# Minibinder mutants against a Psychrosphaera acylphosphatase

The target was acylphosphatase from Psychrosphaera.

Target sequence: MKTYKYIVTGKVQGVWFRKNTKQIATQLGMTGYANNLVTGQVKVMATGTDEQHKELKAFLHVGSENAEVQTVDTEEMPQTSFEDFTTG

Starting binder sequence: SAVERGIDFIARILRRELGNDMASEIVKEGTEDVIRHMKRFGPPMKSVLKYLFLKAFNRVARRRGYSEEEIEEKRKRLRKLMGLPPQHDQ

This is the structural model for those sequences.
């Protein structure tokens, strides 16, 4: 189990991106959160297996159907436990 | 393959809802997106596959002059028929 921070840049707020990220992460069995940043980016913190992170990262580069993702900046974080996957 | 079966399922929905000409344009562009995705990330999850084709629908519909209201209405129906979960407030 590893924790990664994903900073998603693009047209990613107001387009259901966080909601769809939660749905994908939950389907994969991951925990964490997806939060809007004041910069217009979305911050995703997720804990899961390497295979789960591979799939989540692939989704984050696509986004929900109305999102326009420009970049996904990835950073490994100290392992963190979350109870579920939330949005904020 | 699972990807090919997924594309066939989506194509049938698009043809039924939008007619053959528009659906063919969407299927062509969506398939090109899938190929690019697979080169970078491997085969997509079923939901990611559907998002790629809904993005293609958005582009084609806008290019054909549909209003944003018409696009939203048709996208909601396509999303439901594809089996994606409903959306809520933004």
């Amino acid at each position: 189990m590893k924790t990664y921070k994903y900073i998603v840049t693009g047209k990613v707020q107001g387009v259901w991106f966080r909601k769809n990220t939660k749905q994908i992460a939950t389907q994969l069995g991951m925990t964490g959160y997806a939060n809007n940043l004041v910069t217009g980016q979305v911050k995703v913190m997720a804990t899961g297996t390497d295979e789960q992170h591979k799939e989540l990262k692939a989704f984050l580069h696509v986004g929900s159907e109305n999102a326009e993702v420009q970049t996904v900046d990835t950073e490994e974080m100290p392992q963190t436990s979350f109870e579920d996957f939330t949005t904020g | 393959s699972a990807v090919e079966r997924g594309i066939d399922f989506i194509a049938r929905i698009l043809r039924r809802e939008l007619g053959n000409d528009m659906a063919s344009e969407i299927v062509k562009e969506g398939t090109e997106d899938v190929i690019r995705h697979m080169k970078r990330f491997g085969p997509p999850m079923k939901s990611v596959l559907k998002y790629l084709f809904l993005k293609a629908f958005n582009r084609v519909a806008r290019r054909r002059g549909y209003s944003e209201e018409e696009i939203e209405e048709k996208r909601k129906r396509l999303r439901k028929l594809m089996g994606l979960p409903p959306q809520h407030d933004q």

Nothing was measured in the lab: every structure and every effect described here came from computational prediction.

## The binder's tail and the target's E65 loop

The first mutant, H88E, changed a histidine in the binder's C-terminal tail that rested against the target's W16. Predicted binding was essentially unchanged, and the starting design remained the incumbent. The glutamate left W16 and only grazed the target's K19, suggesting that the histidine's contact had contributed little.

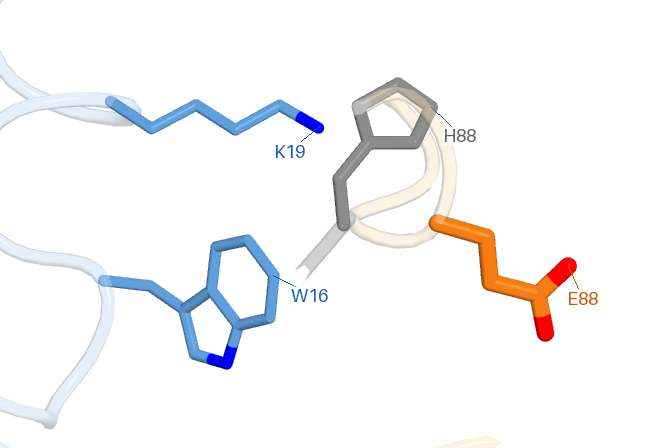
H88E near the target's W16 and K19, with the old side chain in gray, the new one in orange and target residues in blue. The close-ups each come from a single predicted structure, whose polar contacts are dashed; the discussion ignores those that don't recur across predictions.

N58I, in binder helix 3, replaced an asparagine that hydrogen-bonded to the target's N66 and to the backbone of its E65. The modelled interface improved, and this mutant became the incumbent. The isoleucine lay against E65. Elsewhere, the binder's Y51 gained contact with the target's S64 and E65, and the binder's R75 formed a salt bridge with E65. A nonpolar neighbor may have seated this target loop better than exposed hydrogen bonds did, since those compete with water.

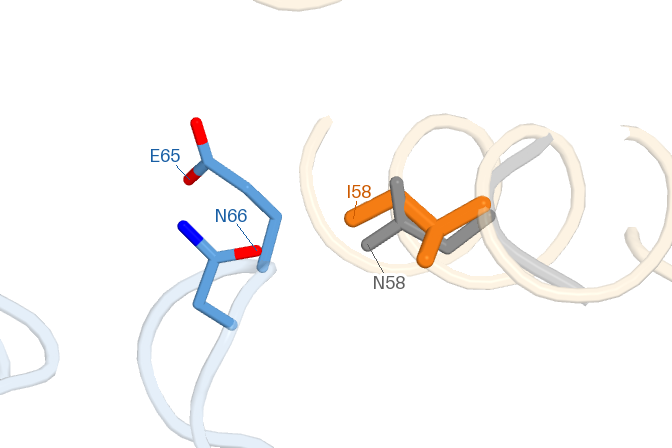
N58I with the target's E65 and N66.

Also in helix 3, K55E reversed the charge of a lysine that touched the target's V62 and E65 and hydrogen-bonded to the backbone of V62, S64 and A67. Predicted affinity was far lower, and the mutation was dropped. The mutant could not be placed on the target with confidence. Lysine can donate hydrogen bonds to a cluster of backbone carbonyls, whereas a carboxylate cannot, which probably explained the loss.

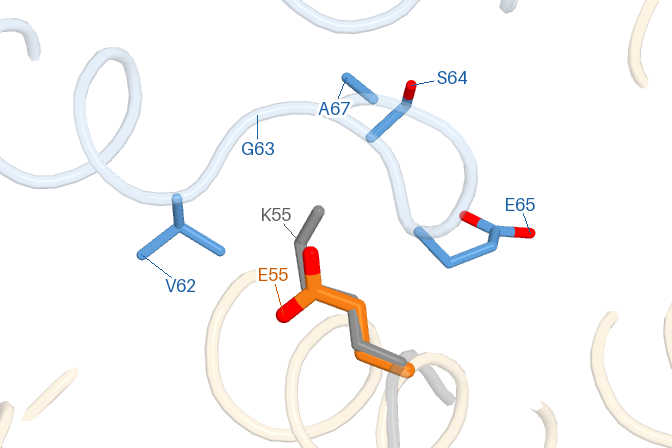
K55E with the target's V62, G63, S64, E65 and A67.

In binder helix 4, R79Y removed an arginine that hydrogen-bonded to the target's N20 and made a salt bridge with its E65. The modelled interface deteriorated sharply, so the incumbent stayed. The tyrosine touched E65 but kept neither polar interaction. The binder's Y51 lost contact with E65, while its Q87 gained a hydrogen bond to it. The site seemed to need arginine's charge and its ability to reach both partners.

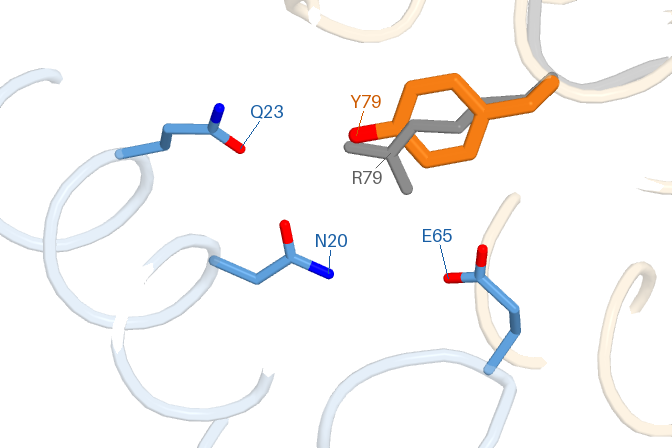
R79Y with the target's N20, Q23 and E65.

H88D returned to the tail histidine, which had no consistent target contact in the incumbent. Predicted binding was stronger, making N58I/H88D the incumbent. The aspartate merely brushed the target's W16, and the binder's Y51 lost contact with the target's E65. These contacts did not explain the gain, and extra negative charge was an incomplete explanation because glutamate had made no difference in the starting design.

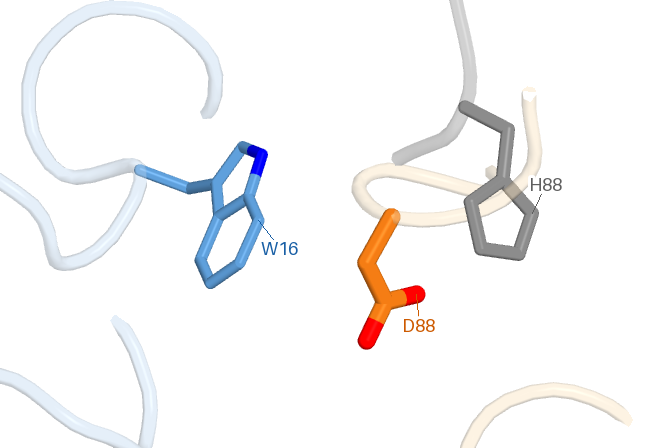
H88D with the target's W16.

## Helix 3 and the loop before it

Y51I exchanged a helix 3 tyrosine that hydrogen-bonded to the target's N20 and lay against N20, F59 and S64. Predicted affinity was higher, and the incumbent became Y51I/N58I/H88D. The isoleucine gave up N20, kept F59 and S64, and added E65. New hydrogen bonds joined the binder's S47 to the target's Q27, and both the binder's R79 and its P86 backbone to the target's Q23. The smaller side chain may have let the neighboring surfaces settle together.

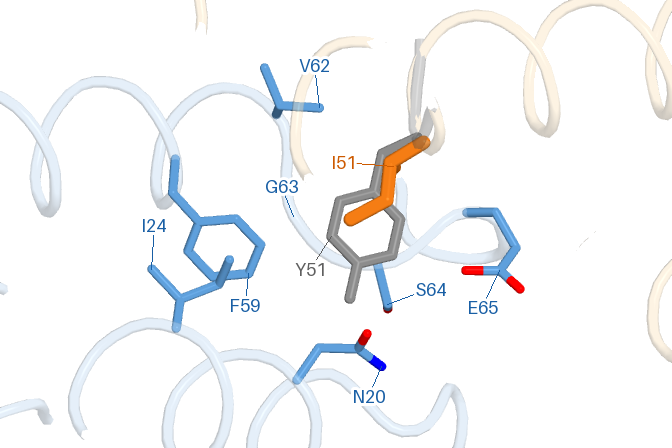
Y51I with the target's N20, I24, F59, V62, G63, S64 and E65.

K55E was tried again in this background, where the lysine still held the backbone of the target's V62, S64 and A67. Predicted binding was much weaker, and the lysine was retained. This time the binder's glutamate was modelled against the target's E65, with no bonds to the loop backbone. In the tail, Q87 lost a hydrogen bond to the target's N20 and D88 lost contact with W16. Repulsion between the glutamates probably compounded the loss of the lysine's bonds.

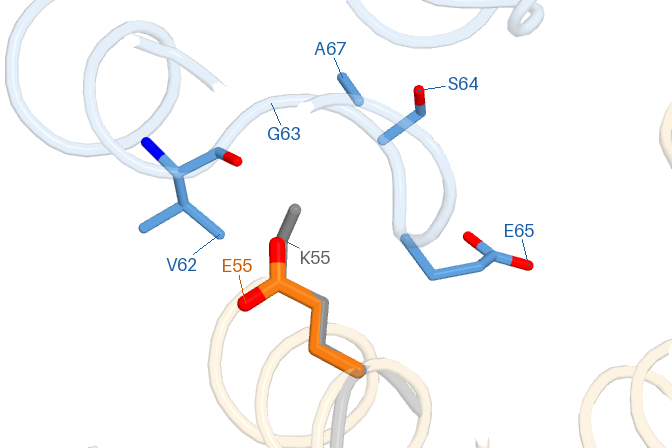
K55E with the target's V62, G63, S64, E65 and A67.

M45L altered the binder loop before helix 3, where methionine stretched across the target's I24, Q27, L28 and E55. The modelled interface held about level, and the incumbent was kept. Leucine reached only I24 and E55 on the target, and the binder's S47 lost its bond to Q27. Partial hydrophobic coverage of this patch was apparently enough.

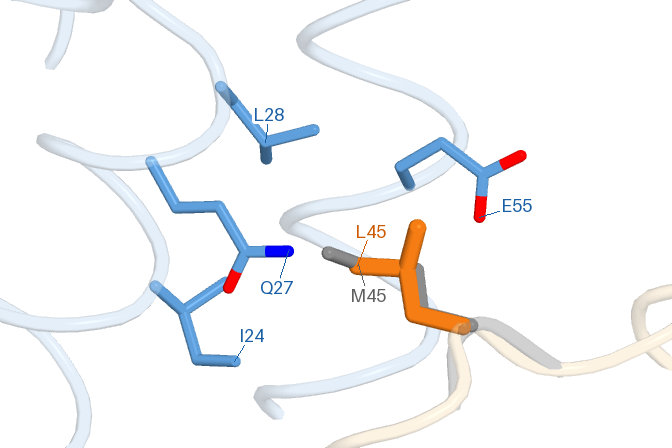
M45L with the target's I24, Q27, L28 and E55.

M45P put proline in place of the same methionine, over the same target patch. Predicted affinity fell, so methionine stayed. Proline made only glancing contact with the target's E55, and the hydrogen bonds from the binder's S47 to Q27 and from its Q87 to N20 disappeared. Unlike leucine, proline seemed too short to reach the target's I24, and its ring may also have constrained the loop.

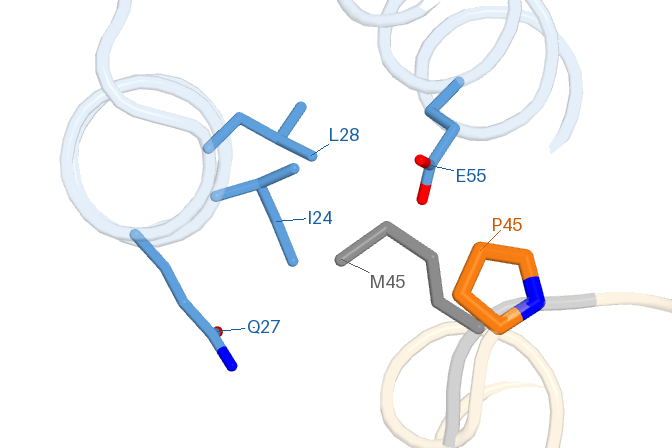
M45P with the target's I24, Q27, L28 and E55.

I51L swapped the helix 3 isoleucine, which sat against the target's F59, S64 and E65, for its isomer. Predicted binding was about the same, and the mutation was not adopted. Leucine touched the same residues, so aliphatic character and moderate size appeared to matter more than branching.

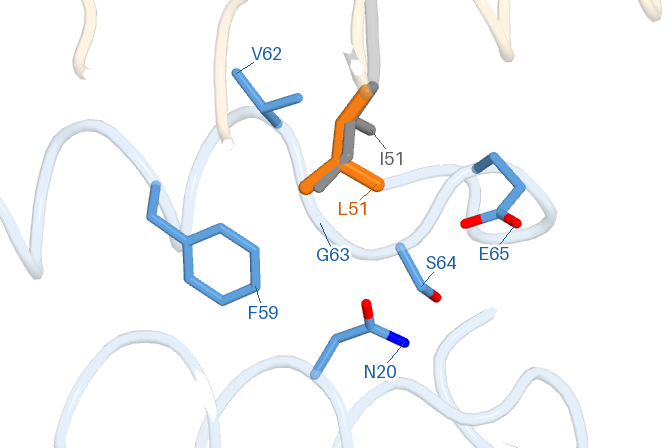
I51L with the target's N20, F59, V62, G63, S64 and E65.

## Helix 2, helix 4 and the tail

R40F removed a helix 2 arginine that hydrogen-bonded to the target's H61. There was no appreciable change in predicted affinity, and the incumbent stood. The phenylalanine found no lasting partner on the target, which implied that the hydrogen bond was dispensable.

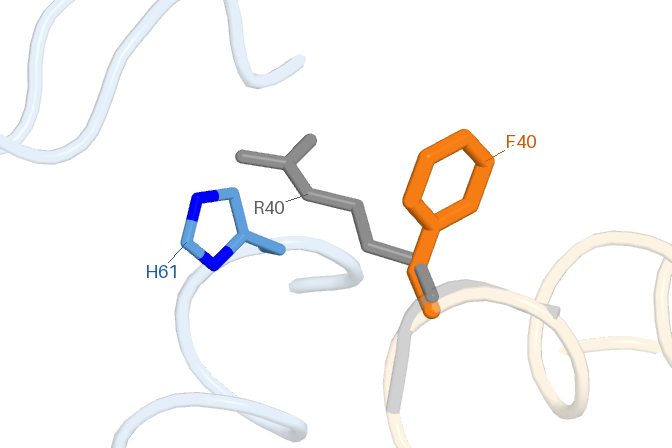
R40F with the target's H61.

In the tail, P86Y replaced a proline whose backbone hydrogen-bonded to the target's Q23. The modelled interface was comparable, and proline was kept. The backbone bond survived, as might be expected of an interaction that does not use the side chain. The binder's Q87 gained a hydrogen bond to the target's E65, while its D88 moved off W16.

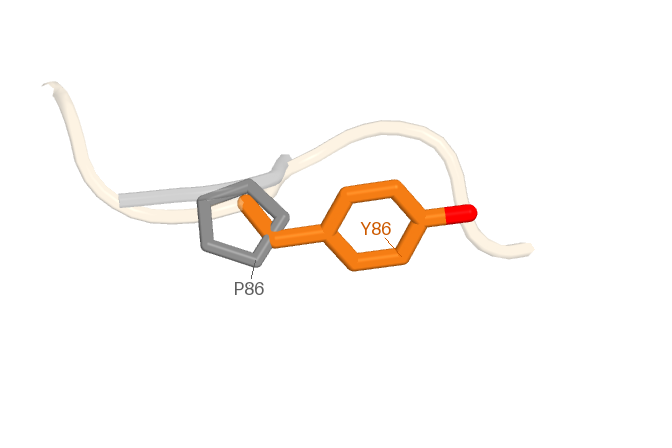
P86Y, with no target residue close enough to be drawn.

F41T shrank a helix 2 phenylalanine that covered the target's A58 and H61. Weaker binding was predicted, and the mutant was set aside. Threonine reached A58 but not H61, and the binder's Q87 lost its bond to the target's N20. The broad ring probably buried surface that a small polar residue could not.

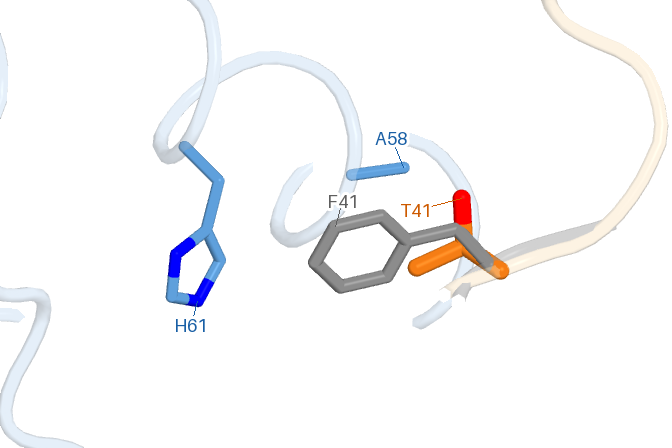
F41T with the target's A58 and H61.

R75S shortened a helix 4 arginine that lay along the target's E65 and formed a salt bridge with it. Predicted affinity hardly moved, leaving the incumbent in place. Serine scarcely reached E65, and the binder's Q87 picked up a hydrogen bond to it. With the binder's R79 also available to pair with E65, this salt bridge may have been redundant.

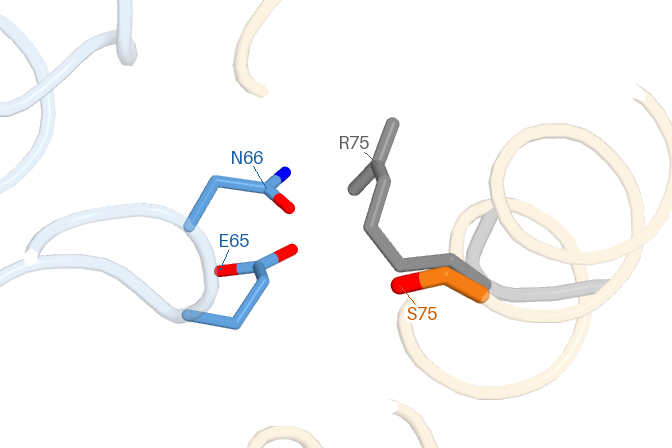
R75S with the target's E65 and N66.

R75L offered a hydrophobic replacement for the same E65-bound arginine. The modelled interface neither improved nor deteriorated, and arginine remained. Leucine rested against the target's E65, to which the binder's Q87 again hydrogen-bonded. The bonds from the binder's R79 to Q23 and from its Q87 to N20 were lost. Together with serine, this pointed to a tolerant position.

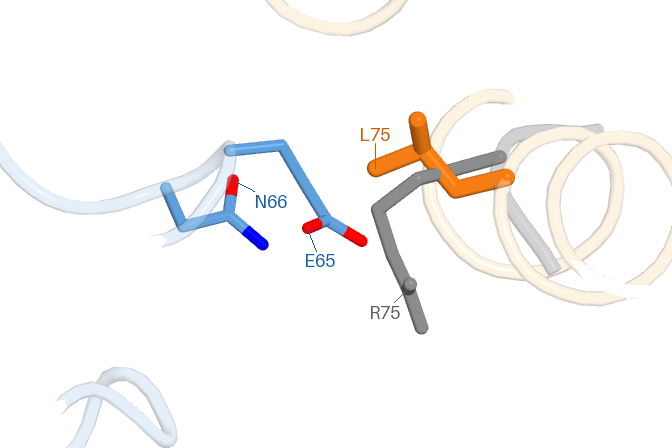
R75L with the target's E65 and N66.

## Contacts with the target's helices and the adjoining loop

V48R introduced a long, charged side chain in helix 3, where valine nestled against the target's F59 and V62. Predicted binding weakened greatly, and the mutation was discarded. The arginine formed a salt bridge with the target's E55 and touched A58, F59 and V62, but the binder's M45 came away from the target's I24, Q27 and L28. The binder's R62 also ended up near the like-charged target K11. New contacts from the binder's R79 to E65 and from its Q87 backbone to W16 did not compensate. The bulky residue probably disrupted the hydrophobic fit.

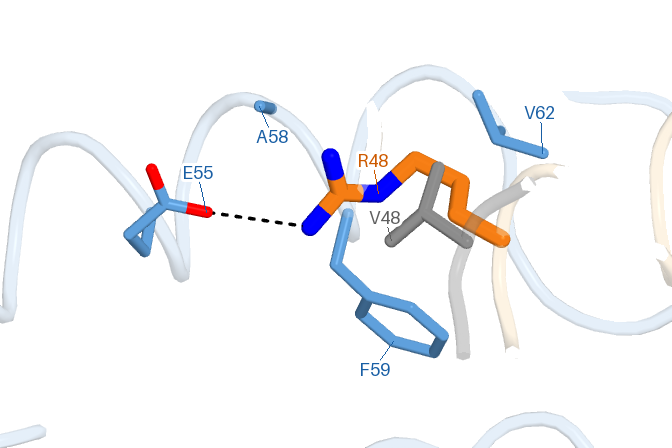
V48R with the target's E55, A58, F59 and V62.

P85S changed a tail proline that leaned on the target's Q23. Predicted affinity stayed roughly where it was, as did the incumbent. Serine preserved the Q23 contact, and the binder's R79 added a packing contact with the target's E65. The proline ring did not appear necessary.

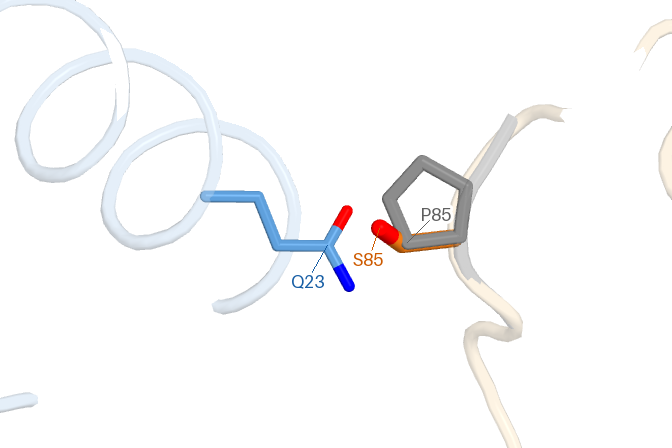
P85S with the target's Q23.

K55D placed a short acidic residue where the helix 3 lysine bonded to the backbone of the target's V62, S64 and A67. The modelled interface deteriorated, though less severely than with glutamate, and the mutant was not kept. Aspartate touched the target's E65 and hydrogen-bonded to the backbone of N66. The binder's I58 and R62 also engaged N66, and its Q87 traded N20 for E65. These contacts may have softened the loss, but neither acid reproduced the lysine's hold on the loop.

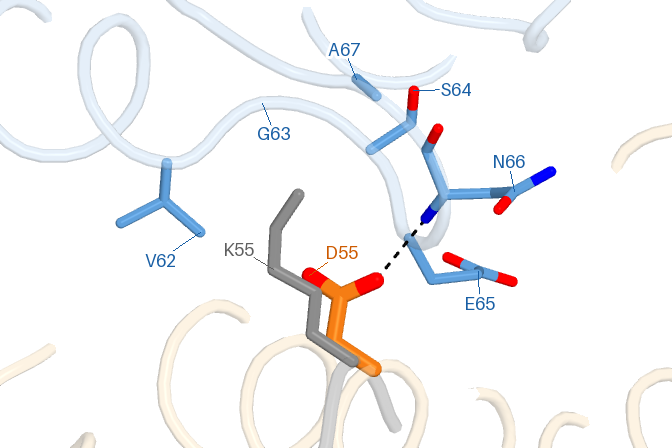
K55D with the target's V62, G63, S64, E65, N66 and A67.

## What the target wants from a binder

The best design was Y51I/N58I/H88D. Its modelled interface was confident, and its predicted binding was much stronger than that of the starting design.

Final binder sequence: SAVERGIDFIARILRRELGNDMASEIVKEGTEDVIRHMKRFGPPMKSVLKILFLKAFIRVARRRGYSEEEIEEKRKRLRKLMGLPPQDDQ

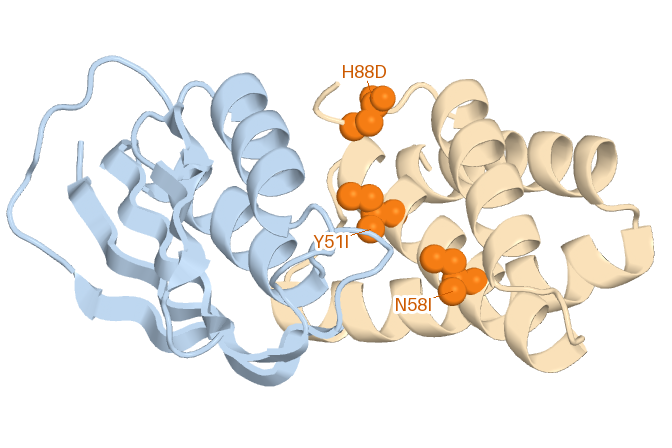
The final complex, with the target in pale blue, the binder in pale orange and side chains that differ from the start as orange spheres.

The predictions favored positively charged residues at binder positions 55 and 79: lysine to bond to the backbone of the target's V62, S64 and A67, and arginine to link its E65 with N20 and Q23. Around these, they favored nonpolar packing. That meant a broad ring at binder position 41 over the target's A58 and H61, methionine or leucine at 45 reaching I24, compact valine at 48 against F59 and V62, isoleucine or leucine at 51 beside F59, and isoleucine at 58 against E65.

Aspartate was favored at binder position 88, for unclear reasons, while positions 40, 75, 85 and 86 tolerated the replacements tried. The changes to avoid, according to the predictions, were an acid at 55, tyrosine at 79, a small polar residue at 41, proline at 45 and a bulky charge at 48, even one that formed a new salt bridge.